Substitutions in a nanobody against a PrcB family protein

The target is a protease complex subunit of the PrcB family, from Thermaceae.

Target sequence: PRRKPGPNPPAFLTWPPAPSVDFRTRSVAAFFWGLKPTGGYGLEVVGITYAGGTARVILNLQSPRPGAIVTQALTSPYVILELERVSRVVFTEPSGRVLAEARE

Starting nanobody, numbered sequentially rather than by an antibody scheme: QVQLVESGGGLVQAGGSLRLSCAASGSVSSFNRMGWYRQAPGKQRELVAAITSGGSTEYGDFVKGRFTISRGNAKNTVYLQMNSLSVEDTAVYYCAAERRLTPGAYAVYWGQGTQVTVSS

The two are predicted to dock like this:
């Protein structure tokens, strides 16, 4: 693809975004939370706002509660988004705390 | 919170069968589309099968009737029945779930993958 948003070094995705995405009018962004020691870590996009060529993607990040029963396997939570065409993507928590950003 | 958990992978002899399961947790609403993708070493990730909330299915060309995707009794569970497996089916199989956020924006959540290995 012409553009890879976010701080993601991995290879492009083949579906759903890569072969069907028209990058003249759309952008793709990814958020990788990172390697986790167990299951039970989750993330969810709870909102997107657009202003001035920037997409603000609002994420809710959940760690397992103390004592939760979780799988004992390494995990790496992430999410991929197809968005309106933008020059900048900022991932934040609902509080506004910046988690990551990427520019053209 | 959305979490996708795959199970059912493993080692199987050529000609054999496996059933993969994926459960999405952390949400009461259904996803617009759920499915399975696979990636073999050195190859791009490719669609195996997908099913929409309305029940429409899609399969990759290589499936040729050998695999069947279905929804489980649980709202956000899908299964992949894989029959007549061959060594070319060896790959990591990933569950994916798509949710529409707003007009023009979609999120795709991915599982961590389950290894399927077909021996001759």

All structures and binding effects described here are computed predictions, and none has been measured.

Trial 1 takes the starting nanobody as the template, meaning the best design so far, and makes the substitution G104R in CDR3. Gly104 hydrogen-bonds through its backbone to target Arg26. Predicted affinity rises, and the variant becomes the template. Arg104 keeps the backbone bond, and the binder's neighboring Ala105 now rests against target Leu83. Replacing a flexible glycine may steady this stretch of the loop.

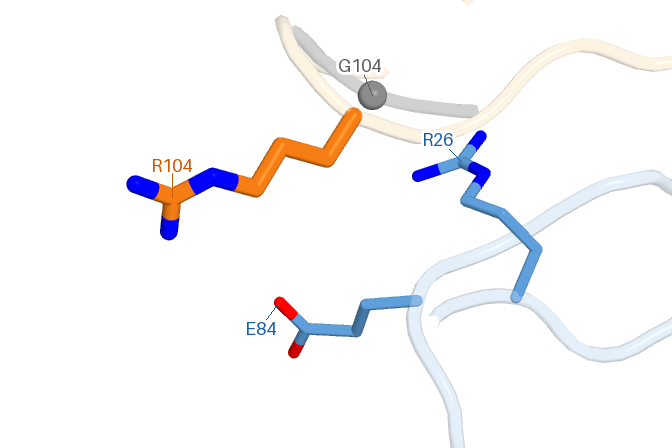
G104R beside target Arg26 and Glu84, with the old side chain gray, the new one orange and target residues blue. The close-ups each come from a single predicted structure, whose polar contacts are dashed; the text counts only contacts that most of the models share.

Trial 2 makes R99Y in CDR3, where Arg99 forms a salt bridge with target Glu44. Predicted binding is essentially unchanged, and the template stays. Tyr99 finds no lasting partner. Elsewhere, binder Arg104 gains contact with target Glu84, while framework contacts with target Pro16 and Pro17 are lost. The salt bridge appears dispensable, at least with tyrosine in its place.

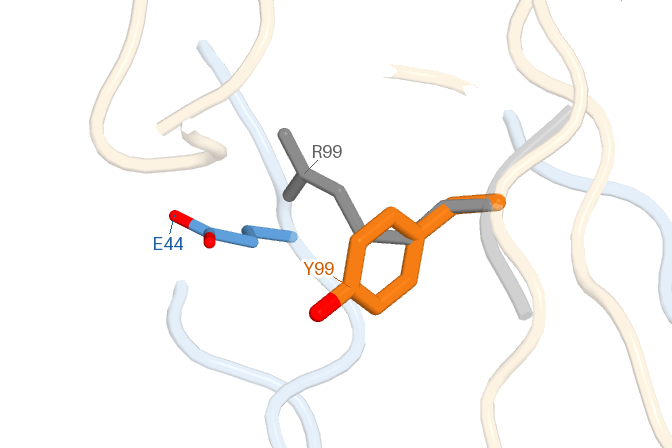
R99Y, shown with target Glu44.

Trial 3 combines S27D+V108Y. Ser27 in CDR1 hydrogen-bonds to target Glu44, and Val108 in CDR3 pairs backbone to backbone with target Ile80. The variant ranks about level with the template and is not kept. Tyr108 preserves the pairing, lies against target Trp15 and Ile80, and hydrogen-bonds to target Glu82. Asp27 loses its partner, plausibly through charge repulsion, and binder Val2 loses a backbone bond to target Leu43. The gains and losses may cancel.

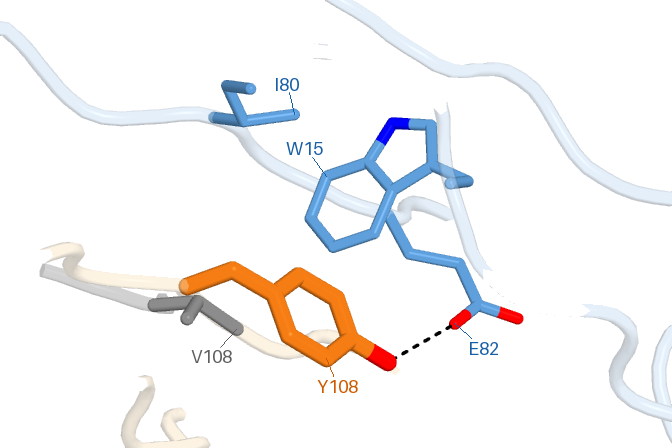
V108Y, shown with target Trp15, Ile80 and Glu82.

Trial 4 makes R104G+Y106F in CDR3. The backbone of Arg104 bonds to target Arg26, and that of Tyr106 to the backbone of target Glu82. The pair is computed to be unfavorable. Both bonds survive, and Phe106 leans against Glu82, so the contacts do not explain the decline. Trial 1 makes the returning glycine a likely contributor, although the phenylalanine is not tested alone.

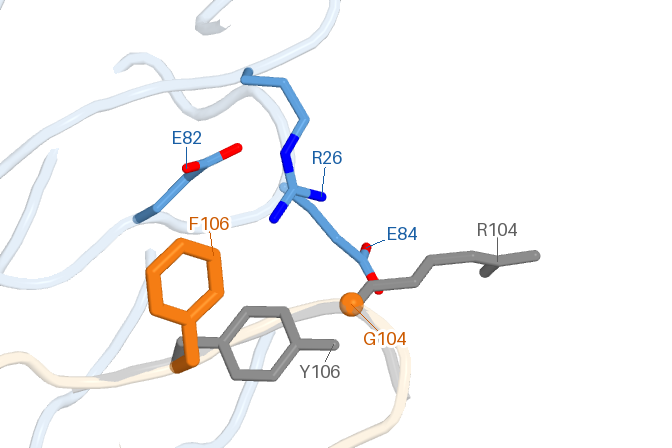
R104G+Y106F near target Arg26, Glu82 and Glu84.

Trial 5 makes A107W in CDR3, where Ala107 only grazes target Val45, Val79, Ile80 and Leu81. Predicted affinity falls sharply. The variant cannot be placed reliably on the target. Alanine probably occupies a tight space over these hydrophobic strand residues, leaving no room for an indole ring.

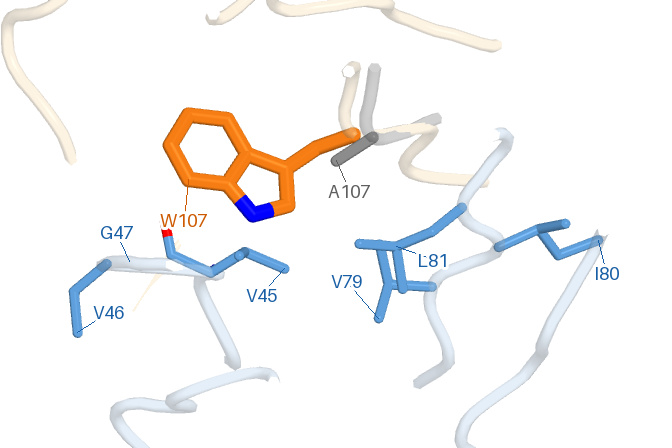
A107W laid onto the template's pose, with target Val45, Val79, Ile80 and Leu81 among the residues drawn.

Trial 6 makes R104Q, replacing the arginine whose backbone bonds to target Arg26. Predicted binding is about the same, so Arg104 stays. Gln104 keeps that bond and touches target Glu84. Since a neutral side chain serves equally well, positive charge seems unnecessary here.

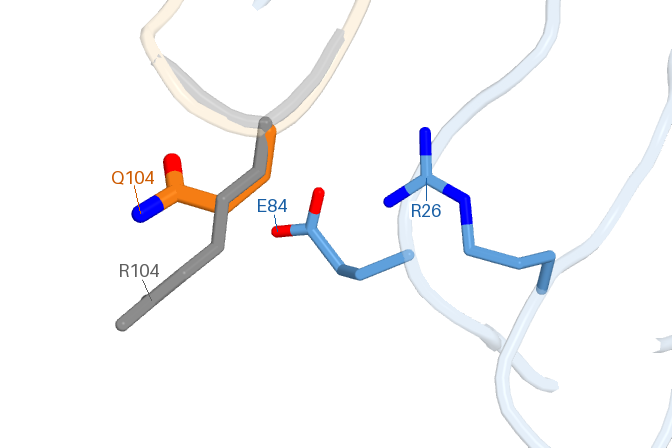
R104Q with target Arg26 and Glu84.

Trial 7 makes R104L at the same site beside target Arg26. The variant ranks alongside the template, which is retained. Leu104 also holds the backbone bond and meets target Glu84. Charged, polar and hydrophobic residues all fare alike, suggesting that their shared advantage over glycine is a less flexible backbone.

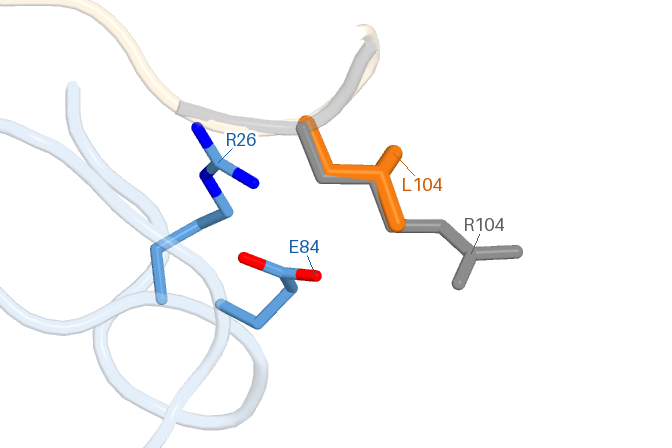
R104L with target Arg26 and Glu84.

Trial 8 makes A105Y in CDR3, where Ala105 sits against target Leu83. The substitution is computed to be strongly unfavorable. No trustworthy arrangement of the complex emerges, so the new contacts are unknown. A likely cause is that the ring is too bulky to let the loop lie against the target's strand.

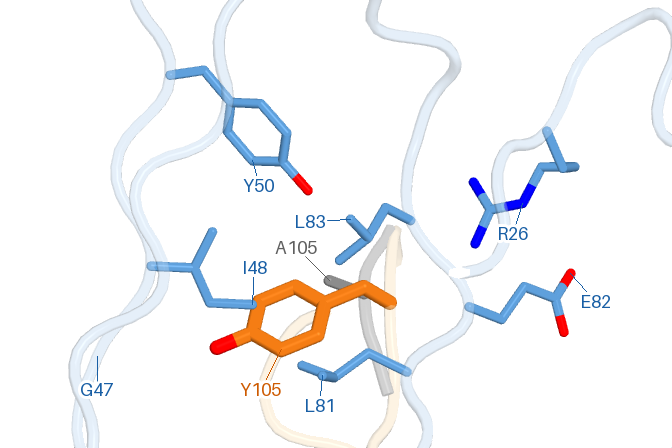
A105Y amid target residues including Ile48, Tyr50, Leu81 and Leu83.

Trial 9 makes V108T, at the valine whose backbone pairs with target Ile80. Predicted binding is improved, and Thr108 joins Arg104 in the template. The pairing persists, and binder Arg104 gains contact with target Glu84. Threonine retains the branched shape that suits an extended strand, and its hydroxyl may be more comfortable in a partly exposed position, though its own contacts reveal no clear cause.

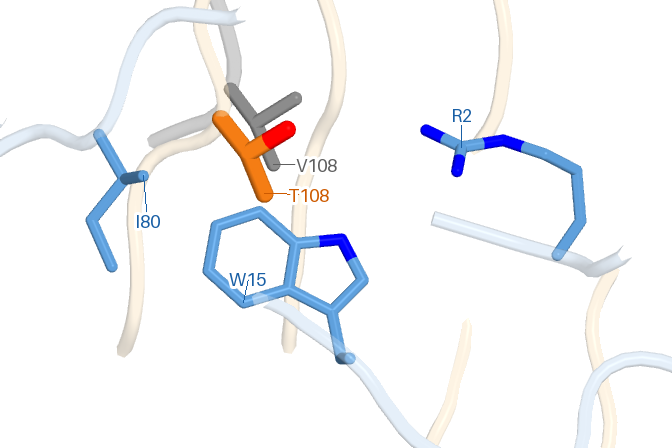
V108T with target Arg2, Trp15 and Ile80.

Trial 10 makes E98R in CDR3, where Glu98 has no persistent contact with the target. Predicted affinity holds about steady, and Glu98 is kept. Arg98 forms a salt bridge with target Glu82, but binder Gln1 and Ala107 lose touch with target Asn60 and Leu81, respectively. Those losses, or the cost of stripping water from the charges, may offset the new bridge.

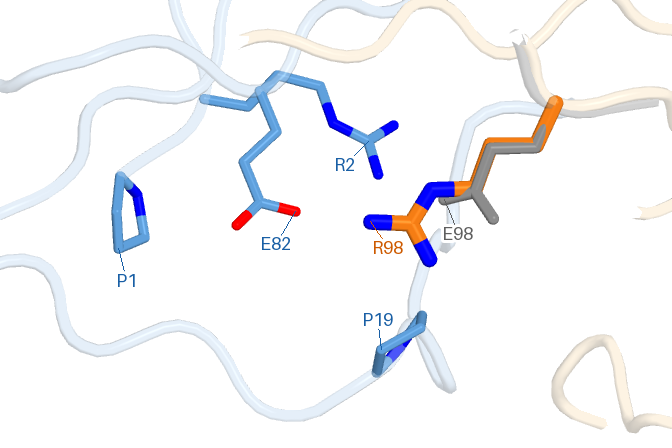
E98R with target Pro1, Arg2, Pro19 and Glu82.

Trial 11 makes R33Y in CDR1. Arg33 likewise has no stable partner on the target. The variant ranks lower. Tyr33 makes no lasting contact either, yet the nanobody shifts on the target. Direct contacts do not explain the result, and Arg33 may instead help support the binder's own loops.

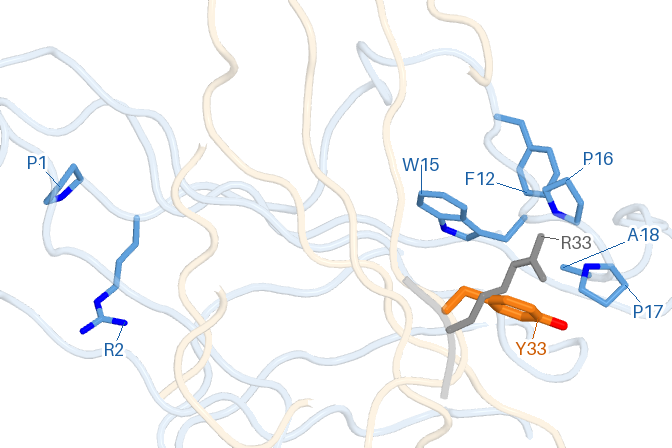
R33Y with target residues including Arg2, Phe12, Trp15 and Pro16.

Trial 12 makes E98W, again replacing the glutamate that does not engage the target. Predicted binding is reduced. Trp98 reaches target Pro17 and Ala18, and the binder moves. Its Thr108 and Trp110 gain contacts with target Ile80 and Tyr78, but its Gln1 lets go of target Glu44, Asn60 and Gln62. Accommodating the ring seems to pull the binder's N-terminus out of place.

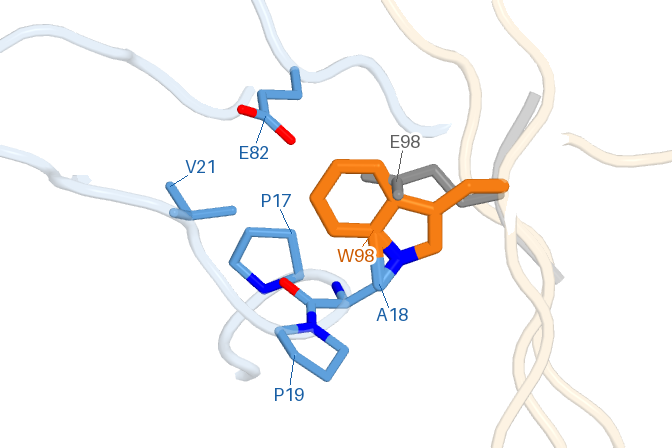
E98W with the old binder laid onto the new pose, near target Pro17, Ala18, Pro19, Val21 and Glu82.

Trial 13 makes T108W, where Thr108 shares a backbone bond with target Ile80. The variant is inferior by the score. Trp108 keeps the bond and presses against target Ile80 and Glu82, while binder Val2 loses its bond to target Leu43 and binder Gln3 its contact with target Tyr41. As in trial 3, an aromatic ring here comes with a looser N-terminus, which may outweigh the local gain.

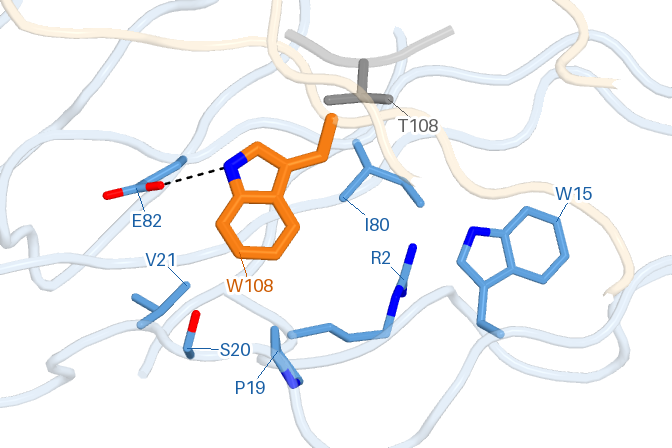
T108W with target residues including Trp15, Ile80 and Glu82.

Trial 14 makes R99G, removing the side chain that bridges to target Glu44. Predicted affinity falls steeply, and no dependable binding geometry is found. Because tyrosine is tolerated without the bridge, losing the charge is an insufficient explanation. More likely, glycine leaves CDR3 too mobile or removes bulk that supports its shape.

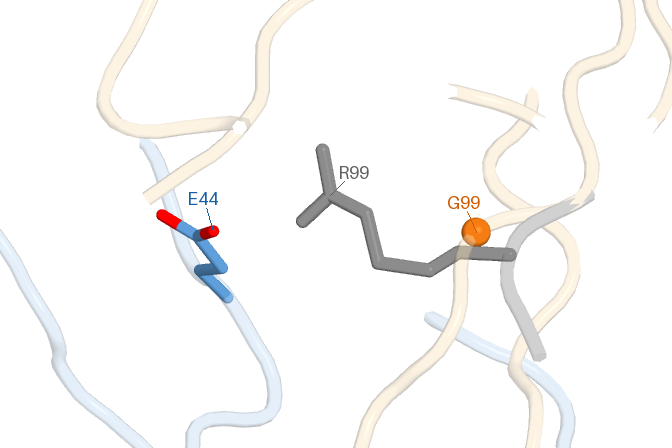
R99G laid onto the template's pose, with target Glu44.

Trial 15 combines E98D+L101W in CDR3. Glu98 has no regular target contact, whereas Leu101 lies on target Val45 and Ile48. The variant ranks far lower, and its position on the target is uncertain. Tryptophan may overfill this hydrophobic patch, but its effect cannot be separated from that of the aspartate.

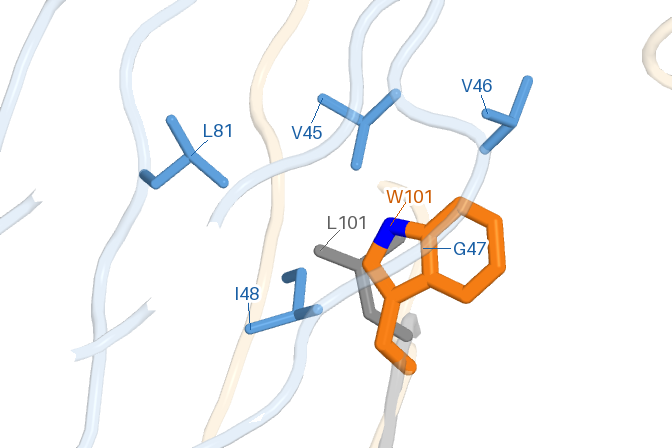
L101W with target Val45, Val46, Gly47, Ile48 and Leu81.

Trial 16 makes Y109H in CDR3. Tyr109 nestles against target Leu43, Glu44 and Val79 and hydrogen-bonds to the backbone of target Val45. The substitution is computed to be unfavorable. His109 holds none of these contacts, and the binder shifts. Its Tyr106 now touches target Glu82, but its Glu98 also nears that like charge, and its Gln1 loses contacts. The smaller, more polar ring probably cannot match tyrosine's packing and reach.

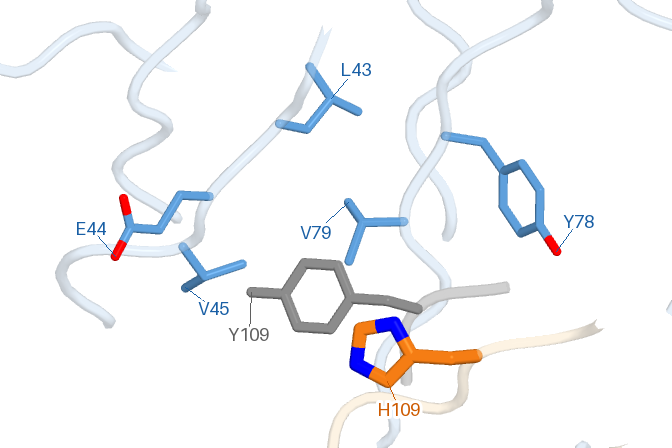
Y109H with target Leu43, Glu44, Val45, Tyr78 and Val79.

Trial 17 combines L101V+Y106K. Leu101 touches target Val45 and Ile48, and Tyr106 pairs with the backbone of target Glu82. Predicted affinity rises, and both substitutions enter the template. Val101 keeps leucine's partners and adds target Gly47. Lys106 keeps the backbone bond, lies along Glu82 and forms a salt bridge with it. A closer fit and complementary charge may both help, despite binder Arg100 approaching the like-charged target Arg26, but neither substitution can be credited alone.

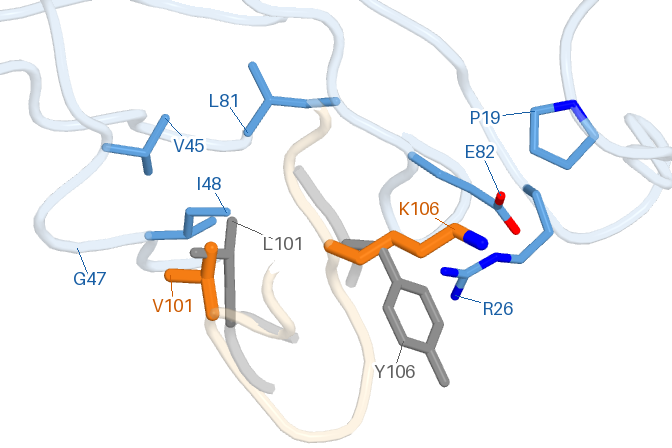
L101V+Y106K with target residues including Val45, Gly47, Ile48 and Glu82.

Trial 18 combines R104G+K106H. Arg104 bonds through its backbone to target Arg26 and touches target Glu84, while Lys106 engages target Glu82 through both backbone and side chain. The variant ranks lower, and the template stays. Both backbone bonds remain, but Gly104 loses Glu84, and His106, still against Glu82, trades the salt bridge for a hydrogen bond. Binder Arg100 also leaves target Arg26. Added flexibility and weaker charge pairing could each contribute to the decline.

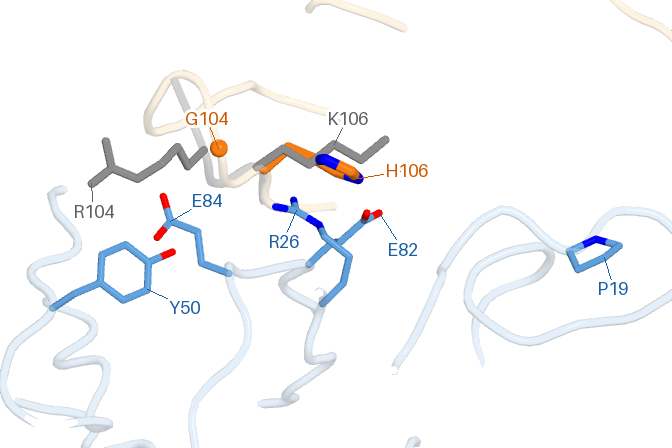
R104G+K106H with target residues including Arg26, Glu82 and Glu84.

The best design overall is that of trial 17, which carries L101V+G104R+Y106K+V108T. It ranks far higher than the start in predicted binding, and its interface is modelled with moderate confidence.

Final sequence: QVQLVESGGGLVQAGGSLRLSCAASGSVSSFNRMGWYRQAPGKQRELVAAITSGGSTEYGDFVKGRFTISRGNAKNTVYLQMNSLSVEDTAVYYCAAERRVTPRAKATYWGQGTQVTVSS

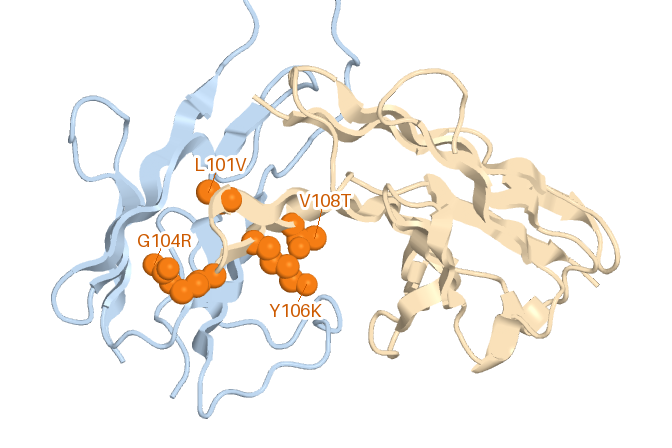
The whole final complex, with the target pale blue, the binder pale orange and side chains that differ from the start as orange spheres.

The predictions favor a binder whose CDR3 runs along the target strand containing Ile80 and Glu82, paired through the backbones of binder positions 108 and 106. Threonine is the preferred residue at 108, and alanine suits 105 and 107, which face target Leu83, Leu81 and Val45. Binder Tyr109 supplies both a ring for packing and a hydroxyl for the target backbone. At binder position 104, arginine, glutamine and leucine serve about equally. Valine at 101, on the hydrophobic patch, and lysine at 106, opposite target Glu82, are favored as a pair. Position 99 accepts arginine or tyrosine.

The binder's framework also carries part of the modelled interface, though it is not varied here. Its first three residues lie along target Gly40 to Glu44, its Arg45 and Trp110 meet target Tyr78, and its Gln112 meets target Thr75 and Ser76.

In the binder, the predictions weigh most heavily against large rings at 105 or 107, glycine at 99, and tryptophan at 101 together with aspartate at 98. They also disfavor glycine at 104, tryptophan at 98 or 108, histidine at 109 and tyrosine at 33. Overall, they favor side chains that preserve the existing fit over those that add a local contact while loosening another part of the interface.